A tyrosine at the end of a run of hydrophobic loop residues was the most distinctive feature of this site on a UspA domain-containing protein from Helicobacteraceae. The nearby helices mixed nonpolar side chains with many acidic ones, and a 67-residue minibinder lay across this surface on two helices of its own.

Target sequence: MKKLLFAIDDTEACERAAQYILDMFGKDADCTLTLIHVKPEFMLYGEAVLAAYDEIEMKEEEKAKLLTQKFSTFFTEKGINPFVVIKEGEPVEMVLEEAKDYNLLIIGSSENSFLNKIFASHQDDFIQKAPIPVLIVK

Starting binder sequence: MSAKEKRKAELVEESRILLEKFAKEVGAIVEKIHKGPTDELYKELRDAQAKYKADFKKIVKEFKAAQ

Predicted complex (target, then binder):
Amino acid sequence: MKKLLFAIDDTEACERAAQYILDMFGKDADCTLTLIHVKPEFMLYGEAVLAAYDEIEMKEEEKAKLLTQKFSTFFTEKGINPFVVIKEGEPVEMVLEEAKDYNLLIIGSSENSFLNKIFASHQDDFIQKAPIPVLIVK
Amino acid sequence: MSAKEKRKAELVEESRILLEKFAKEVGAIVEKIHKGPTDELYKELRDAQAKYKADFKKIVKEFKAAQ
Repeated sequence: MKKLLFAIDDTEACERAAQYILDMFGKDADCTLTLIHVKPEFMLYGEAVLAAYDEIEMKEEEKAKLLTQKFSTFFTEKGINPFVVIKEGEPVEMVLEEAKDYNLLIIGSSENSFLNKIFASHQDDFIQKAPIPVLIVK
Repeated sequence: MSAKEKRKAELVEESRILLEKFAKEVGAIVEKIHKGPTDELYKELRDAQAKYKADFKKIVKEFKAAQ
């Protein structure tokens, strides 16, 4: 059983990556697909944030639901029933920890993608540290 | 400044201090993970993240009570 982990985000590159997964693995009965999204943990501070925190948290939860539903629906409509994992914390490390139980990690490549979070965090050796092969879809 | 306004200002400063403490703790744990990831280090990271969220929510609750 080949276990695929797909780190999703709200980018066009991620939509292309979803299509690539379908095209390359969609007819392989020996594959399973898991979608992962990490809600960021780093909270802002300040009076405006404290006053509006419940609304901010509700919006982040709704974004996570809509994002996972979008990709889950995309795959289920094509006959693939993905598992869904939502985590909260440091996005790169939470994905790398989850990846240890899988065979392939798939990520999209765009300005606002999960890959860009790696560069923004100055984790230049991400590929060296990944516990499994990583497929980057442009 | 009223007692409510003073308490709210204290809570804003507490949230800043909490974030600084959290950022330092996470940075140290992540640095260790980069040198040698272990299940224990990932648990430390998750625990630190959970504690930060709990402490931040406590500040939010007190802030709302001071309004």

The structures and binding effects described here may be plausible, but all were computed and none measured. Each variant was made from, and compared with, the best design up to that point, called the parent. All substitutions were in the binder.

## Variant 1: Lys53→Phe

Lys53, on the binder's second helix, formed salt bridges with target Glu57 and Glu88. Replacing it with phenylalanine reduced predicted binding, and the starting design remained the parent. The variant could not be placed reliably on the target. An aromatic ring offers no charge to pair with two carboxylates, so losing those bridges was the likely cost.

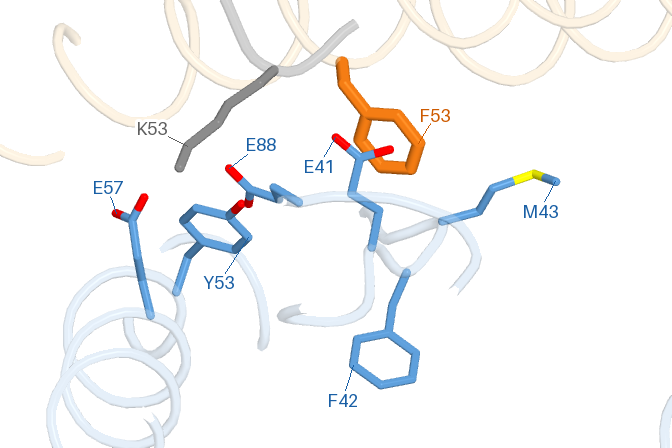
Lys53→Phe, with the old side chain in gray, the new one in orange and target residues, including Tyr53, Glu57 and Glu88, in blue. Each close-up shows one of several predicted models, with close polar atoms joined by dashes; the text follows the consensus of the predictions, so the two can differ.

## Variant 2: Gln67→Tyr

The binder's last residue, Gln67, only grazed target Ala51. Tyrosine in its place was expected to hurt binding and was not kept. No dependable model of the complex emerged, and so faint an original contact did not explain the loss.

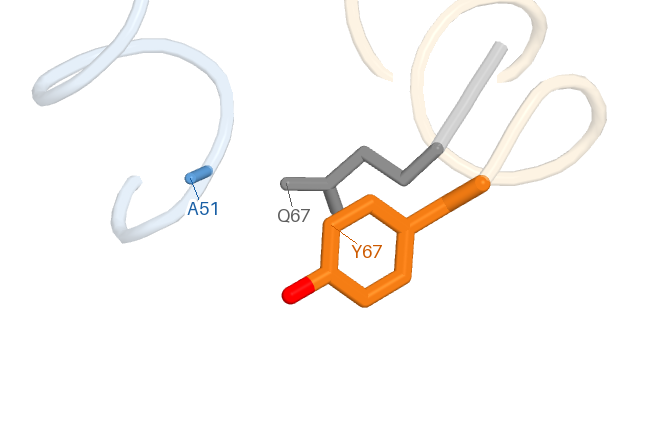
Gln67→Tyr beside target Ala51.

## Variant 3: Phe63→Met

Near the end of the second helix, binder Phe63 rested against target Glu47, Leu50 and Ala51. Exchanging it for methionine brought a predicted loss, so phenylalanine stayed. The new contacts were uncertain. Methionine is also hydrophobic, but its narrow, flexible chain probably covered this patch less well than a broad, rigid ring.

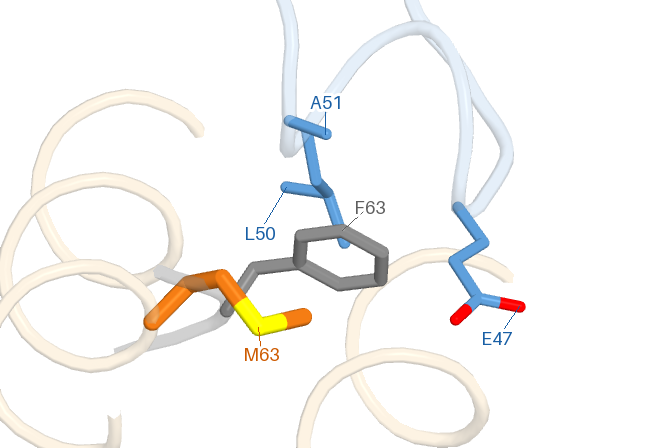
Phe63→Met with target Glu47, Leu50 and Ala51.

## Variant 4: His34→Lys

Lysine replaced His34, a residue of the binder's first helix that hydrogen-bonded to target Glu93 and touched Gln123 and Lys129. Predicted binding was reduced, and the parent was retained. The variant's position on the target was unresolved. Losing the histidine's hydrogen bond may have mattered in this parent, though no trustworthy structure was available to support that reading.

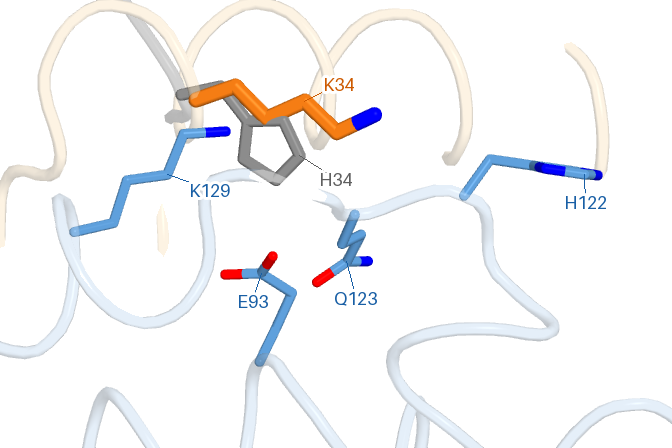
His34→Lys, laid onto the parent's pose, with target Glu93, His122, Gln123 and Lys129.

## Variant 5: Gln49→Tyr

Gln49, in the middle of the binder's second helix, lay against target Glu41 and Gly89. With tyrosine there, predicted binding improved, and this variant became the parent. Tyr49 kept both contacts and also reached target Glu90, packing against it and hydrogen-bonding to its backbone. The gain plausibly came from a larger, stiffer side chain that covered more surface while still offering a polar group to a polar neighborhood.

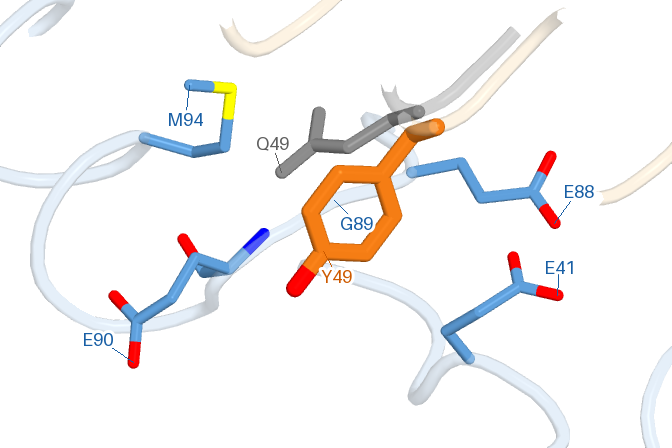
Gln49→Tyr among target Glu41, Glu88, Gly89, Glu90 and Met94.

## Variant 6: Arg46→Tyr

One turn earlier, binder Arg46 leaned on target Met94 and made a salt bridge with Glu97. Substituting tyrosine produced a large predicted loss, and the variant was dropped. Its binding mode could not be established. The salt bridge was necessarily gone, but a bulky ring may also have fitted poorly where a flexible chain had lain.

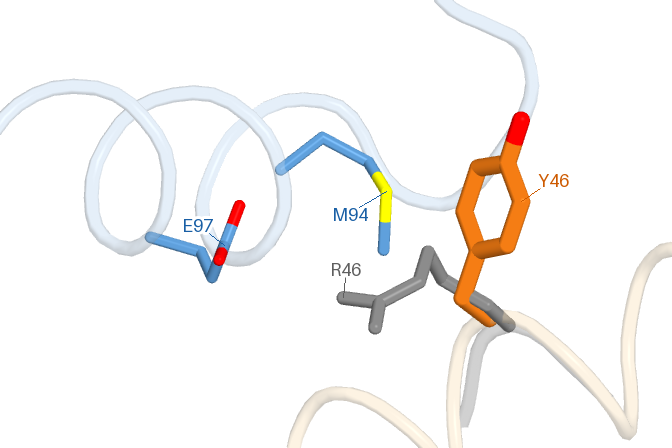
Arg46→Tyr next to target Met94 and Glu97.

## Variant 7: Val60→Asp

Val60, on the binder's second helix, sat against target Tyr53. Aspartate at this position was expected to hurt binding badly and was not carried forward. The modelled complex was too uncertain to read. Burying a carboxylate against an aromatic ring is costly, and the nearby target Asp54 could have added repulsion.

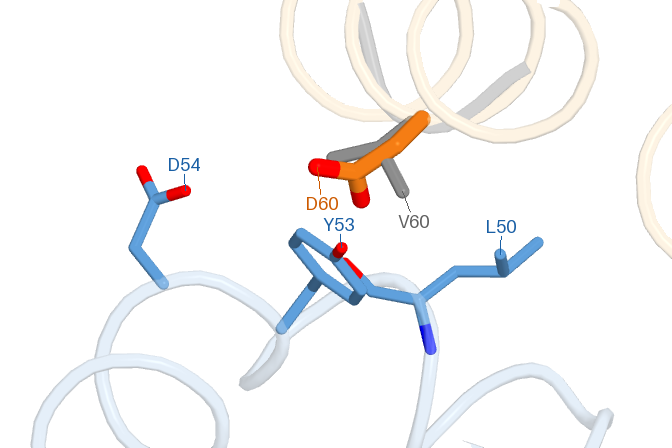
Val60→Asp, laid onto the parent's pose, with target Leu50, Tyr53 and Asp54.

## Variant 8: Ser15→Gln

In the parent, Ser15 of the first helix made only light contact with target Tyr45, Gly46 and Leu50. Lengthening it to glutamine left predicted binding essentially unchanged, so serine was kept. Gln15 hydrogen-bonded to the backbone of target Leu44 and Gly46 and packed against Tyr45 and Leu50. These additions may only have repaid the cost of ordering a longer polar side chain and stripping away its water.

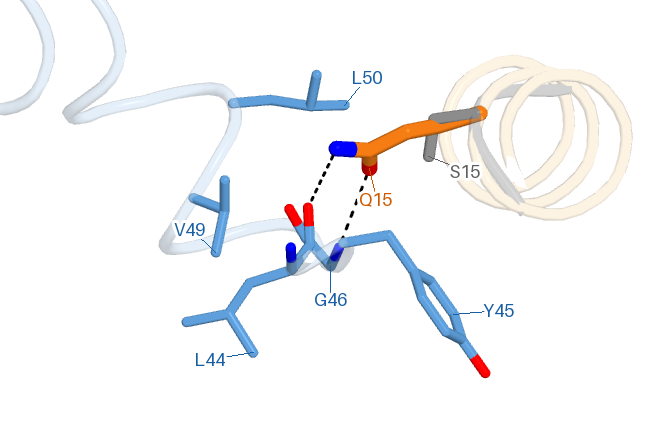
Ser15→Gln with target Leu44, Tyr45, Gly46 and Leu50.

## Variant 9: Val12→Gln

Glutamine was next placed at binder Val12, which nestled against target Gly46 and Glu47 from the first helix. Predicted binding fell sharply, and the parent stood. No reliable arrangement of the two proteins was obtained. Because glycine lets a neighbor come close to the backbone, this spot probably suited a compact nonpolar residue better than a long polar one.

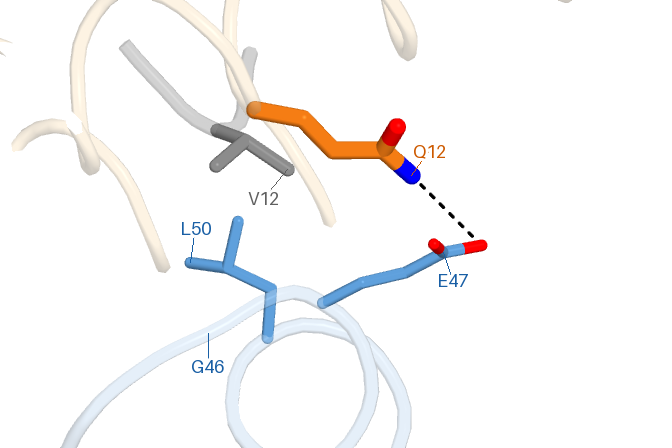
Val12→Gln facing target Gly46, Glu47 and Leu50.

## Variant 10: Val60→Glu

Binder Val60, the partner of target Tyr53, was changed this time to glutamate. The result was a large predicted loss, and valine again remained. This complex also lacked a credible structure. The extra methylene did not rescue the acid, which suggested that negative charge or the loss of nonpolar packing mattered more than reach.

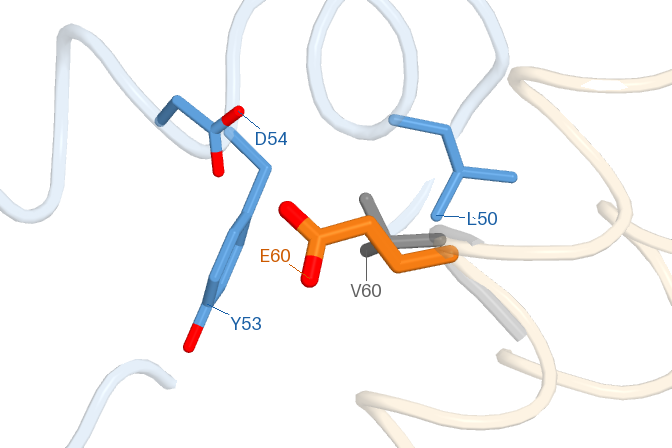
Val60→Glu, superimposed on the parent's pose, near target Leu50, Tyr53 and Asp54.

## Variant 11: Lys53→Arg

Arginine took the place of binder Lys53, which bridged target Glu57 and Glu88. Predicted binding stayed about level, and lysine was retained. Arg53 still paired with target Glu88 but exchanged Glu57 for Glu41. Taken with the phenylalanine result, this suggested that the acidic cluster favored a positive charge and was flexible about which side chain supplied it.

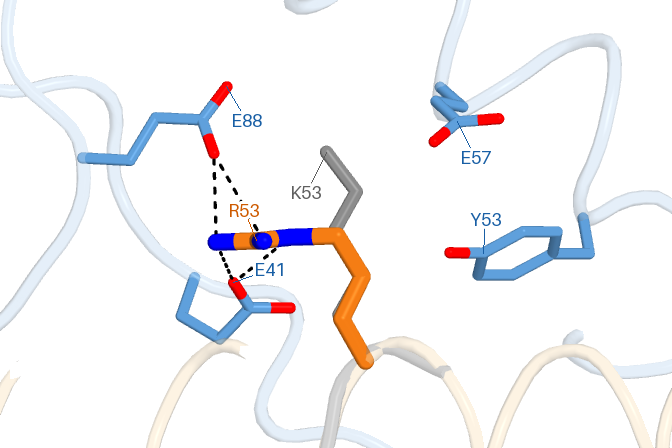
Lys53→Arg among target Glu41, Tyr53, Glu57 and Glu88.

## Variant 12: Leu19→Val

From the first helix, binder Leu19 touched Met43, Leu44 and Tyr45 in the target's hydrophobic loop. Shortening it to valine gave a predicted gain, and the new parent carried both Val19 and Tyr49. Val19 held on to target Met43 and Tyr45 but no longer reached Leu44, while binder Ser15 now settled against target Leu50. The smaller side chain may have let the helix sit more snugly along the loop.

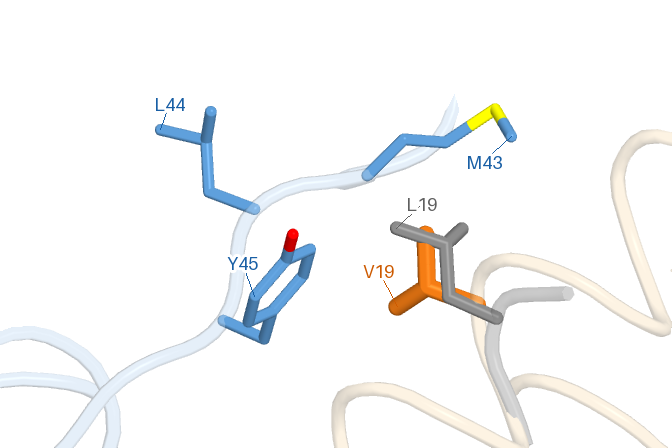
Leu19→Val against target Met43, Leu44 and Tyr45.

## Variant 13: Tyr42→Lys

Tyr42, early in the binder's second helix, lay across target Glu93 and Glu97. Lysine there made no appreciable difference to predicted binding and was not adopted. Lys42 ended up near the like charge of target Lys100. Binder Val30 and His34 lost their contacts with target Glu93, and binder Asp39 lost its salt bridge to target Lys100, while binder Leu45 gained a contact with target Glu90. The contacts did not explain why so many losses cost so little.

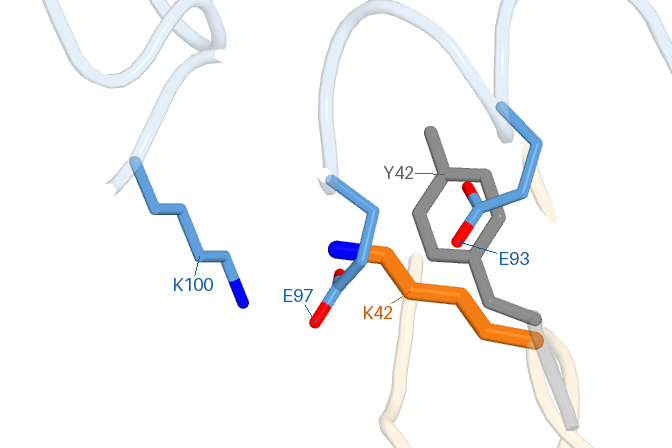
Tyr42→Lys, with the parent laid onto the new pose, beside target Glu93, Glu97 and Lys100.

## Variant 14: His34→Lys

This substitution recurred in a parent that now held Val19 and Tyr49. Here binder His34 hydrogen-bonded to target Glu93, touched Gln123 and made a backbone hydrogen bond with Lys129. Predicted binding was effectively unchanged, and histidine stayed. Lys34 lay against target His122 instead, and binder Val30 lost contact with target Glu93. Since the same substitution had been a predicted loss in the starting design, better packing elsewhere may have made the binder less reliant on this position.

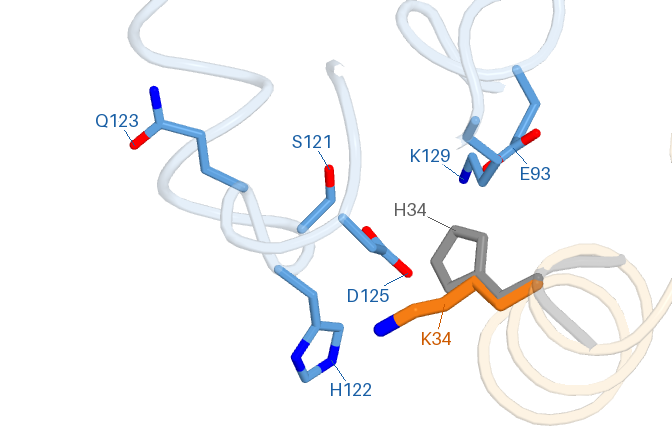
His34→Lys with target Glu93, His122, Gln123, Asp125 and Lys129.

## Variant 15: Arg46→Asn

Binder Arg46, salt-bridged to target Glu97, was replaced with the smaller, neutral asparagine. Neither a gain nor a loss was predicted, so the parent was kept. Asn46 touched target Met94 and made no salt bridge. The charge therefore seemed dispensable, and the earlier predicted loss with tyrosine more likely reflected bulk or shape, although the two variants had different parents.

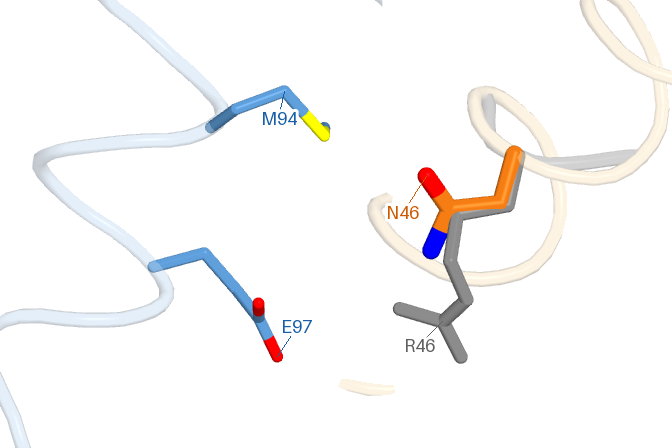
Arg46→Asn beside target Met94 and Glu97.

## Variant 16: Phe22→Leu

Phe22, on the binder's first helix, contacted target Glu41 and Met43. With leucine instead, predicted binding was much the same, and phenylalanine remained. Leu22 kept only the contact with target Met43, which suggested that nonpolar packing there was sufficient without an aromatic ring.

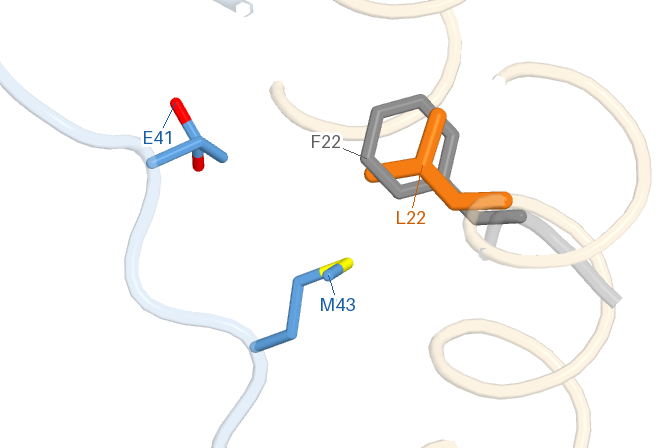
Phe22→Leu with target Glu41 and Met43.

## Variant 17: Val26→Ala

Val26, also on the binder's first helix, had no persistent contact with the target. Trimming it to alanine greatly improved predicted binding, and this variant became the parent. Ala26 made no lasting contact either, but the second helix engaged the target differently. Binder Tyr49 gained hydrogen bonds to target Glu88 and to the backbone of target Phe42. Meanwhile, binder Tyr52 left target Glu41, and binder Lys57 lost its salt bridge to target Glu57. The effect was presumably indirect: a smaller residue may have altered how the helices packed together, giving Tyr49 a better seat.

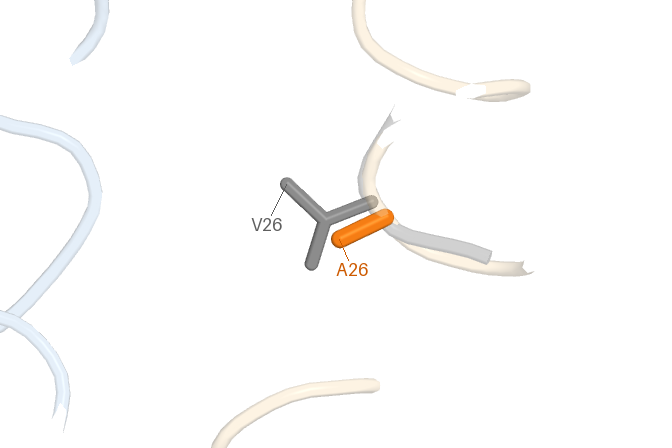
Val26→Ala, with no target residue near enough to be drawn.

## Variant 18: Lys51→Arg

Lys51 sat on the binder's second helix without consistently touching the target. Arginine was expected neither to help nor to hurt, and it was not retained. Arg51 likewise found no regular partner, as seemed reasonable for a charge-preserving change outside the interface.

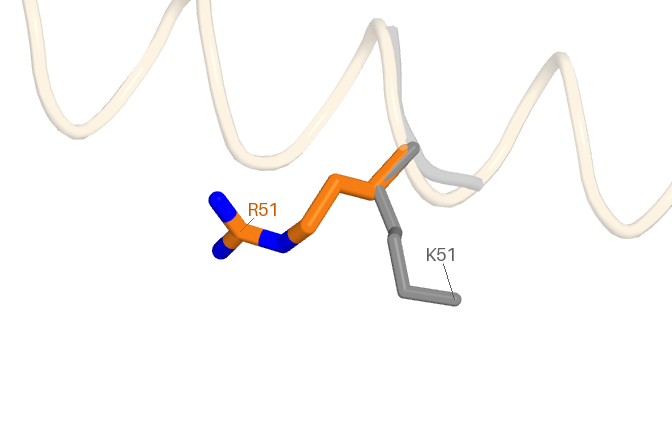
Lys51→Arg, with no target residue within drawing range.

## The final design and the site's preferences

The best design was variant 17, which combined Leu19→Val, Val26→Ala and Gln49→Tyr. Its predicted binding was far better than that of the start, and its interface was modelled with confidence.

Final binder sequence: MSAKEKRKAELVEESRILVEKFAKEAGAIVEKIHKGPTDELYKELRDAYAKYKADFKKIVKEFKAAQ

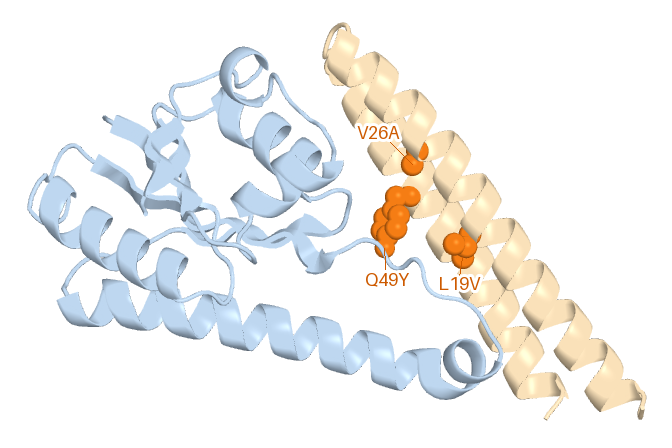
The whole final complex, with the target in pale blue, the binder in pale orange and the substituted side chains Val19, Ala26 and Tyr49 as orange spheres.

The predictions favored compact nonpolar residues along the target's loop, with binder Val12 against Gly46 and Glu47 and binder Val19 against Met43 and Tyr45. On the adjoining target helix, Leu50, Ala51 and Tyr53 were covered by binder Phe56, Ile59, Val60 and Phe63. The first two were never varied, but valine was preferred to either acid at position 60, and phenylalanine to methionine at 63.

At the acidic cluster around target Glu88, the predictions favored a tyrosine at binder position 49, able both to pack and to hydrogen-bond, and lysine or arginine at 53. Away from direct contact, alanine was strongly preferred to valine at 26. Binder positions 15, 22, 42, 46 and 51 each tolerated an alternative, whereas tolerance at 34 depended on the parent.

The changes most worth avoiding, by these predictions, were an acid at binder position 60, a long polar side chain at 12 and a bulky ring at 46, followed by aromatics at 53 or 67. Extra contacts alone did not ensure a predicted gain. The models favored close nonpolar packing at the loop and its adjoining helix, with a hydrogen-bonding ring and a positive charge facing the neighboring glutamates.